# How a nanobody meets an archaeal ABM domain

The starting design is a nanobody (VHH) modelled against an archaeal ABM domain-containing protein. Its CDR3 reaches between the target's helices and sheet, while CDR1 and CDR2 rest along a helix and a neighbouring strand. All structures and outcomes here are computed, and none comes from an experiment.

Target sequence: MVYLLVKHKIKDYSKFKKAFLNNLDVVKDNGSQGGYIMRNSDDKNEVFVLLRWKDMDSFKKFSESKDTRLKSPKEGTVSNVEAWFFDDVEEF

Starting nanobody: EVQLVESGGGLVQPGGSLRLSCTASGMISNAFLRGWYRQAPGNQRELAATIIRNGKTTYADSVKGRFTISRDKNTVYLQMNSLKPEDTAVYYCHLLTVGSFLGSDHYWGQGTQVTVSS

Modelled complex:
């Protein structure tokens, strides 16, 4: 079980959220097991997306997909994207 | 924007070794996968080796046991040992990043020639 956290610096939250929701079914169809979209309370131009994946190979297969629905949305997003992968996640 | 610069190609005799390097310029905090592809004349570009963010590696059967991919910060290496004439190709560095909302972006180097000939 692997969690992916992606930090986005955004220009327009409504456009970003719309693009995110439009791709959500595709992401789940390609092996994601759900997650969260979270807006930084201290900086409304920062959005974090947390997604759960079965393993790194599942994410690798998703990231290499040629499905045109999986293109990076440009609307509402700036260039500053950072990503973290987490193993051994415990929920309580 | 990310740019990839390869080095380390050249001419070598069969059985020899070469070490390719590929340095990424720019911000790579969202990098997921680094790799090396190769293209021989008249053929399609094919995967040689990959390394993902957690260090897991994948190799094409044709290079397994002879090539080793490794990574240090912004630089990925391909150590090529026991080179054969069939390894002659242009080798391309590859970077795959996590894009906005899990899209992916692909970046390619310009290529470096490896020639294995007596």

Numbering runs sequentially along each chain, without an antibody scheme. In CDR3, Val98 touches target Val6, Phe59 and Ala83, Phe101 meets target Phe20 and Pro73, and Leu102 lies against target Val27, Leu51 and Phe62. Phe32 in CDR1 covers the target patch around Met56 and Phe85, and Lys56 in CDR2 forms a salt bridge with target Asp57.

Every substitution is in the nanobody, and each mutant is compared with the parent sequence, meaning the best design so far.

## The CDR3 tip and the CDR2 edge

Ser100Pro, in CDR3, leaves the predicted stability of the complex about the same. Serine only grazes target His8, Ser72, Pro73 and Val81, whereas proline settles against Val78 and Val81. That nonpolar contact brings no clear benefit, so Ser100 stays.

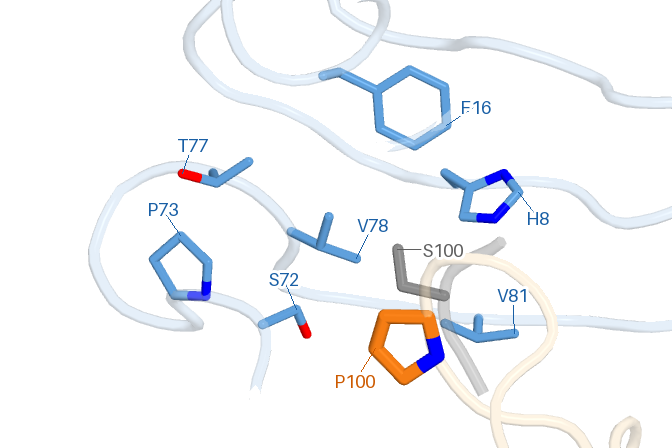
Ser100Pro, with the old side chain in gray, the new one in orange, and target residues including Pro73, Val78 and Val81 in blue. Dashes in these pictures mark polar contacts in a single prediction; the text follows the consensus of the predictions, so the two can differ.

Ile52Leu, in CDR2, is predicted to stabilize the complex. Isoleucine reaches only target Lys60, but leucine also meets Met56 and Asp57 on the same helix. Moving the branch away from the backbone probably suits this surface better. The hydrogen bond to the target's Ala83 backbone also passes from binder Arg53 to binder Ser29, so the gain may not be purely local. Leu52 enters the parent sequence.

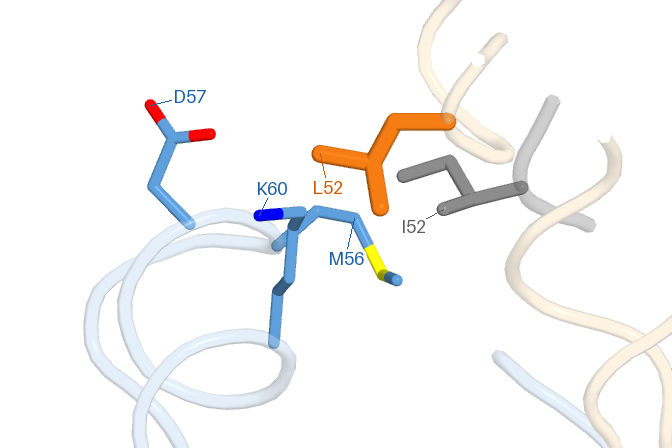
Ile52Leu beside target Met56, Asp57 and Lys60.

With Phe101Tyr, in CDR3, the prediction is a destabilized complex. Phenylalanine now sits among target Phe16, Ala19, Phe20 and Pro73. Tyrosine trades Phe20 for Val78 and hydrogen-bonds to the backbone of target Glu75 and Gly76, while its own backbone bonds to target Asn23. These bonds may not repay the cost of putting a hydroxyl in a largely nonpolar site.

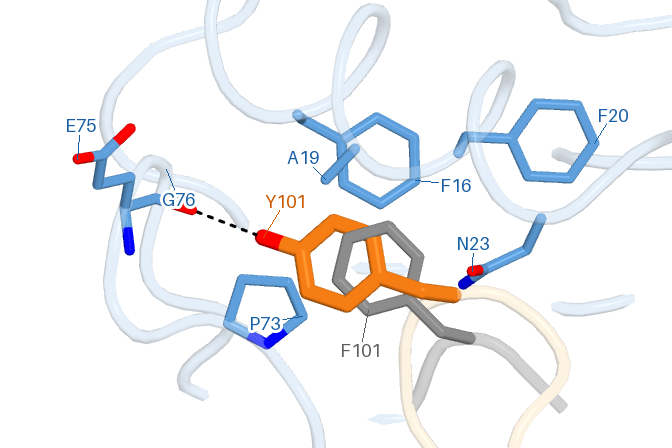
Phe101Tyr among target Phe16, Phe20, Asn23, Glu75 and Gly76.

Val98Thr is predicted to destabilize the complex severely. This CDR3 valine fills a hydrophobic patch formed by target Leu4, Phe59, Ala83 and Phe85. The mutant cannot be placed reliably on the target, so its contacts are unknown. Threonine has nearly the same shape, which suggests that the problem is replacing a methyl with a hydroxyl.

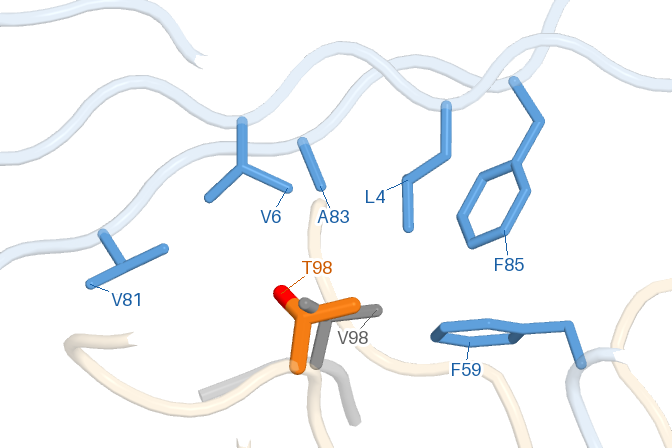
Val98Thr with target Leu4, Val6, Phe59, Ala83 and Phe85.

Asn54Asp, in CDR2, has essentially no effect on predicted stability. Both side chains rest against target Met56, and the new negative charge finds no partner. The parent sequence is unchanged.

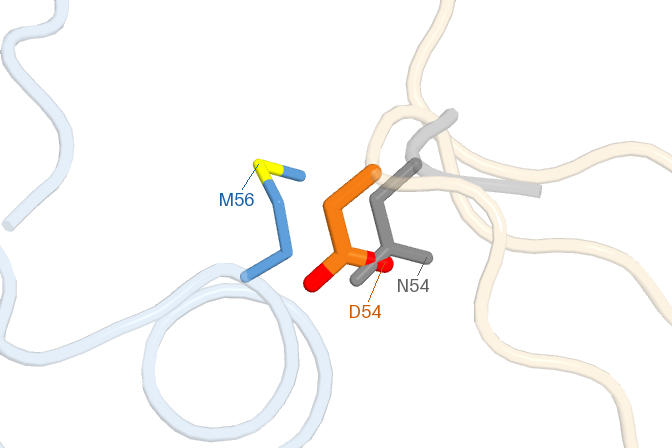
Asn54Asp next to target Met56.

## CDR1 along the target strand

Ser29Glu destabilizes the modelled complex. Serine hydrogen-bonds to the backbone of target Ala83. Glutamate loses that bond and puts its carboxylate near target Glu82, where repulsion is a likely additional cost. Binder Leu52 and Arg53 also lose touch with target Asp57 and Met56, respectively.

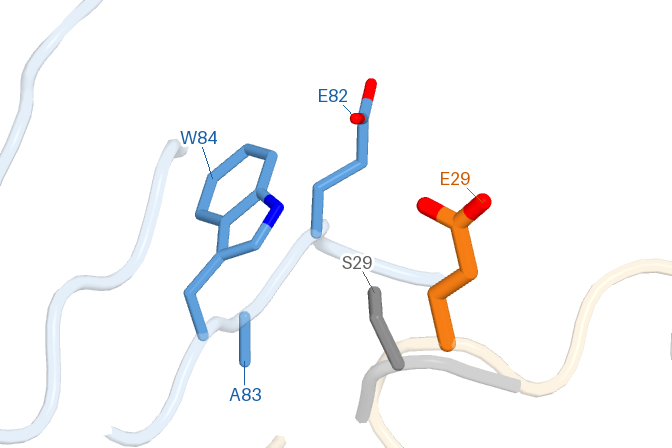
Ser29Glu alongside target Glu82, Ala83 and Trp84.

## CDR3 between the helices and sheet

For Leu102Asp, the predicted destabilization is large. Leucine contacts target Val27 and Phe62 in the parent sequence, while aspartate finds no lasting partner. A short, charged side chain is costly to strip of water, and this hydrophobic region probably offers little in return. New contacts between binder Ser104 and target Ser63 do not rescue the mutant.

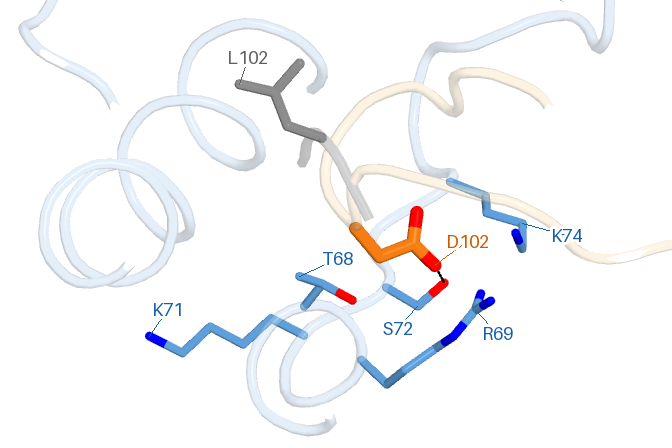
Leu102Asp near target Thr68, Arg69, Lys71 and Lys74, with the old binder superimposed on the new pose.

Leu102Gln is predicted to neither stabilize nor destabilize the complex appreciably. In place of leucine's contacts, glutamine reaches the target sheet, touching Leu4, Val6 and Leu51 and hydrogen-bonding to Trp53 and the backbone of Leu4 and Val49. A neutral polar group seems tolerable here when its hydrogen bonds are satisfied. With no clear gain, Leu102 stays.

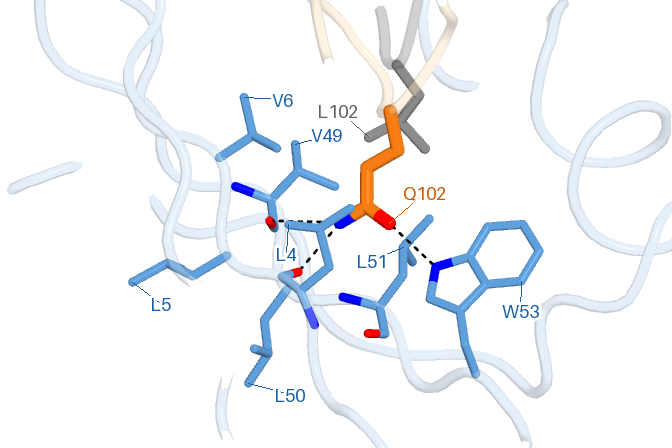
Leu102Gln among target Leu4, Val6, Val49, Leu51 and Trp53.

Leu102Ile is expected to destabilize the complex. The side chain leaves target Val27 and Phe62 and ends up by Asn23, Ser72 and Pro73. Since size and hydrophobicity hardly change, branching next to the backbone is the likely difficulty.

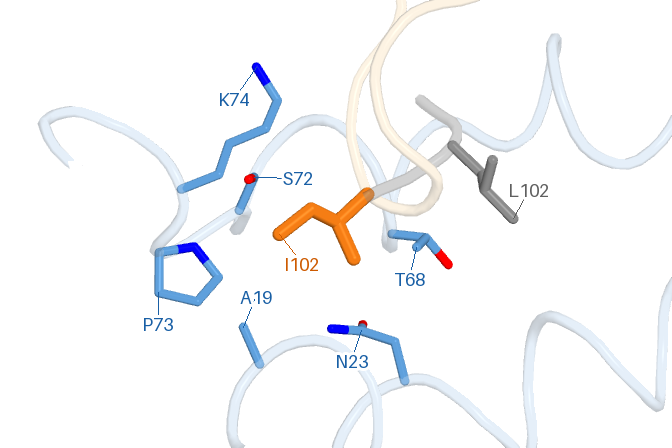
Leu102Ile near target Asn23, Ser72 and Pro73, with the old binder overlaid on the new pose.

At the adjacent position, Phe101Gln gives a predicted destabilization. Glutamine keeps the ring's target neighbours, Phe16, Ala19, Phe20 and Pro73, and bonds to the backbone of target Glu75. Its own backbone bonds to target His8 and Asn23. As with tyrosine, extra hydrogen bonds accompany a poorer result, suggesting that this site prefers a wholly nonpolar side chain.

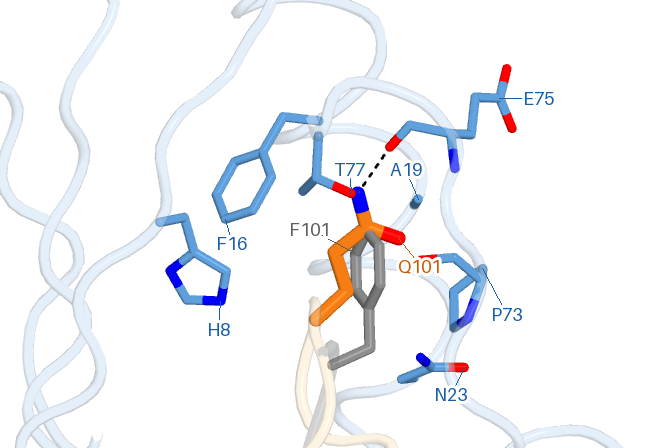
Phe101Gln with target His8, Phe16, Asn23, Pro73 and Glu75.

Gly99Val is computed to destabilize the complex. Glycine only brushes target Val81, and valine adds just a glancing contact with Ser72. Its neighbours rearrange: binder Ser100 and Phe101 gain contacts, while binder Ser29 and Asn30 lose theirs with target Ala83. Glycine may permit a loop shape that lets CDR1 and CDR3 engage together.

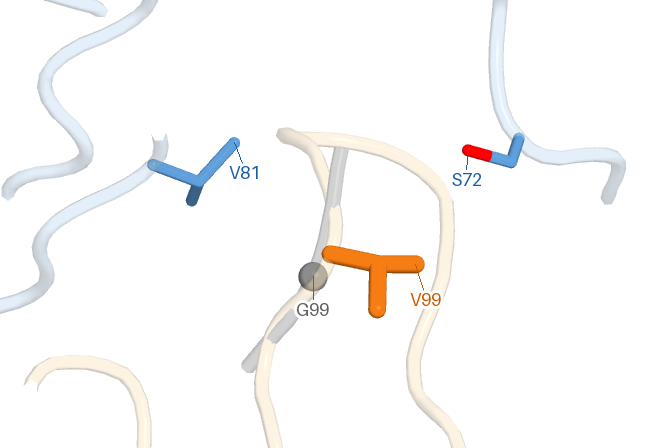
Gly99Val beside target Ser72 and Val81.

## CDR3 near the helix end

Gly103Arg stabilizes the complex in the prediction. Glycine has no persistent target contact, whereas arginine lies against target Phe62 and Ser65 and hydrogen-bonds to the backbone of Phe62, Ser63 and Ser65. This is the C-terminal end of a helix, where exposed carbonyls suit a positively charged donor, so arginine plausibly acts as a cap. Binder Leu52 loses its contacts with target Met56 and Asp57, while the backbone of binder Phe101 gains a bond to target His8. Arg103 joins Leu52 in the parent sequence.

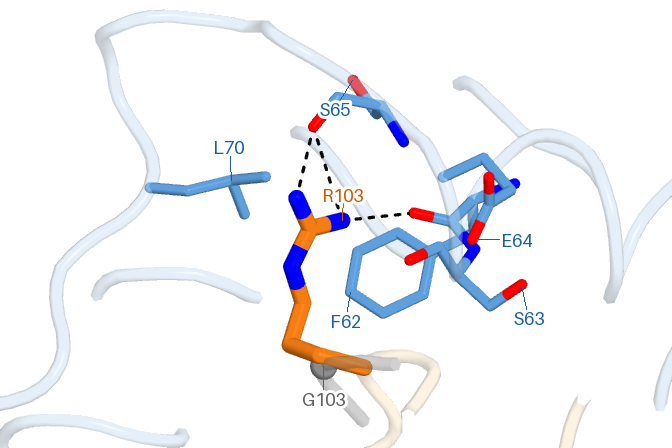
Gly103Arg with target Phe62, Ser63, Glu64 and Ser65.

Leu102Ile, now made alongside Arg103, is again predicted to destabilize the complex. Here leucine touches target Val6, Phe20, Leu51 and Phe62. Isoleucine stays in that pocket but exchanges Phe20 for Val49 and Phe59. Binder Ser29 loses its bond to target Ala83, and binder Lys56 fits less closely against target Asp57. The altered branching may be accommodated at the expense of the fit elsewhere.

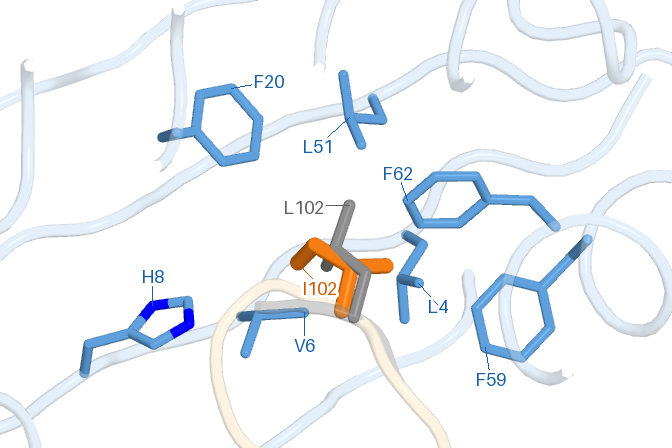
Leu102Ile among target Val6, Phe20, Leu51, Phe59 and Phe62.

Arg103Trp strongly destabilizes the modelled complex. Arginine's hydrogen bonds to the helix end disappear, and tryptophan lies against target Leu70 and Pro73 instead. Binder Phe32 also loses target Met56 and Lys60. An indole is uncharged and has only one donor, so the result supports the idea that arginine's polar tip matters more than its bulk.

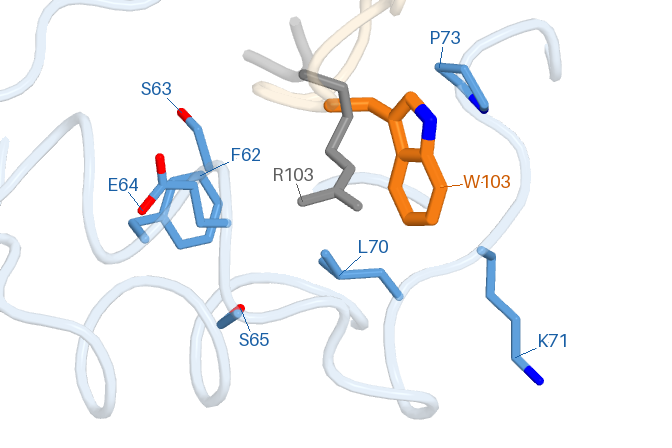
Arg103Trp with target Phe62, Ser63, Ser65, Leu70 and Pro73.

## CDR2 and the flank of CDR3

Arg53Ile, in CDR2, brings a large predicted destabilization. Both residues touch target Phe85, so the local contacts do not explain it. In CDR1, Asn30 loses its hydrogen bond and close contact with target Ala83, and Ser29 switches to bonding that residue through its own backbone. Arginine may help position the neighbouring loop, though this is uncertain.

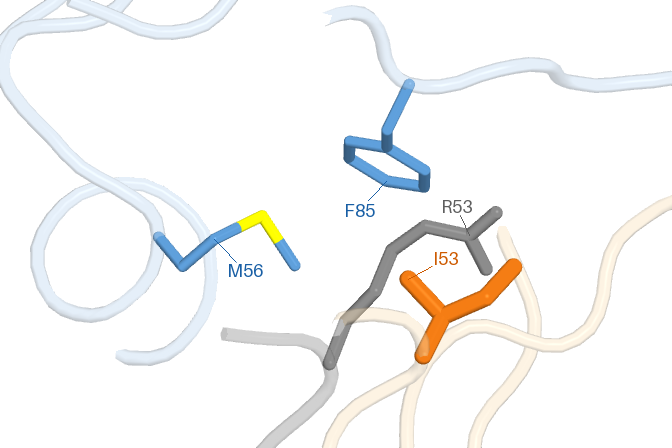
Arg53Ile beside target Met56 and Phe85.

Asn54Asp, made in the parent sequence that now carries Arg103, is predicted to stabilize the complex. Either residue touches only target Met56, so the contacts offer no explanation. The same substitution is neutral without Arg103, a reminder that an outcome can depend on the rest of the sequence. Asp54 is carried forward.

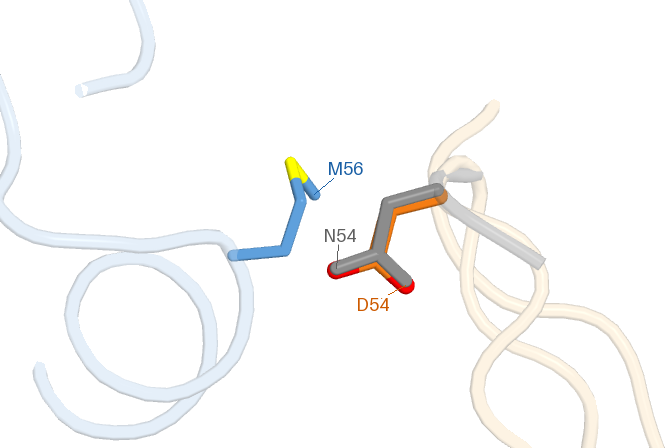
Asn54Asp against target Met56.

Back in CDR3, Gly99Arg is expected to destabilize the complex greatly. Glycine skims target His8 and Val81, and arginine makes similarly faint contact with Thr77 and Val81. Binder Phe101 shifts from target Ala19 toward His8, Val49 and Leu51, while binder Ser100 loses target Val78 and binder Ser29 loses its bond to target Ala83. Like valine, arginine appears to disturb the loop while contributing little itself.

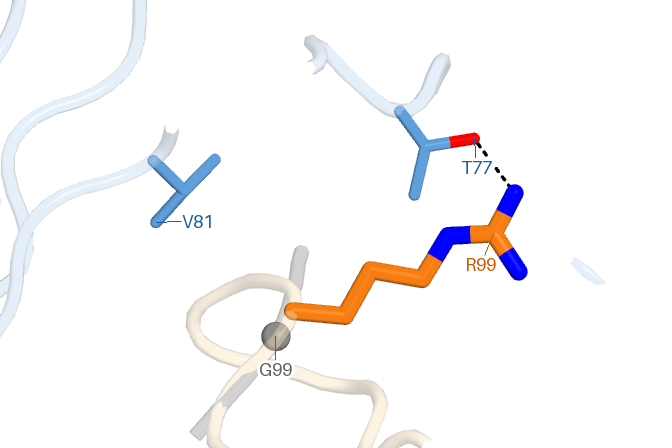
Gly99Arg near target Thr77 and Val81.

## The interface as a whole

The best design carries Ile52Leu, Asn54Asp and Gly103Arg, which together are predicted to stabilize the complex greatly relative to the start. Its interface is modelled with confidence.

Final nanobody: EVQLVESGGGLVQPGGSLRLSCTASGMISNAFLRGWYRQAPGNQRELAATILRDGKTTYADSVKGRFTISRDKNTVYLQMNSLKPEDTAVYYCHLLTVGSFLRSDHYWGQGTQVTVSS

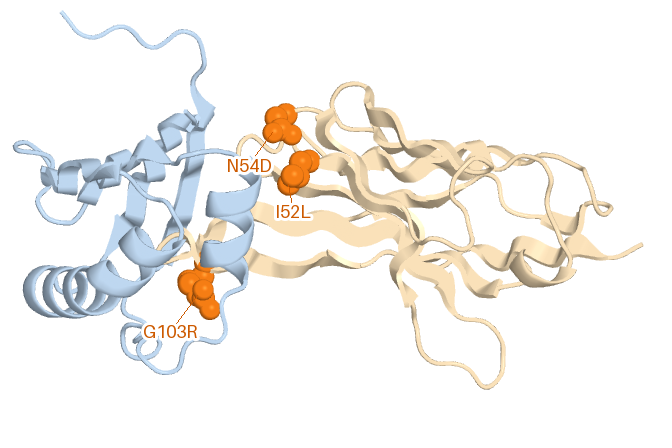
The final complex, with the target in pale blue, the nanobody in pale orange and the side chains that differ from the start as orange spheres.

The predictions favor a hydrophobic centre in CDR3. Val98 sits against target Val6, Phe59, Ala83 and Phe85, the nonpolar ring of Phe101 against target Phe16, Ala19 and Pro73, and Leu102 between the target's sheet and its Phe59 and Phe62. Glutamine is tolerated at binder position 102, while position 99 does best as glycine. Binder Phe32 extends the hydrophobic surface, although no mutant tests it.

Around that centre, they favor hydrogen bonds to exposed target backbone, from binder Arg103 at the helix end and from binder Ser29 and Asn30 along the strand at Ala83. In CDR2 they favor Leu52, Arg53 and, with Arg103 present, Asp54. The final contacts explain these CDR2 preferences only partly, and Leu52 no longer makes a clear target contact.

The substitutions to avoid, by these predictions, are polar groups at binder positions 98 and 101, aspartate or β-branched isoleucine at 102, added bulk at 99, an acid at 29 facing target Glu82, and hydrophobic replacements for Arg53 or Arg103.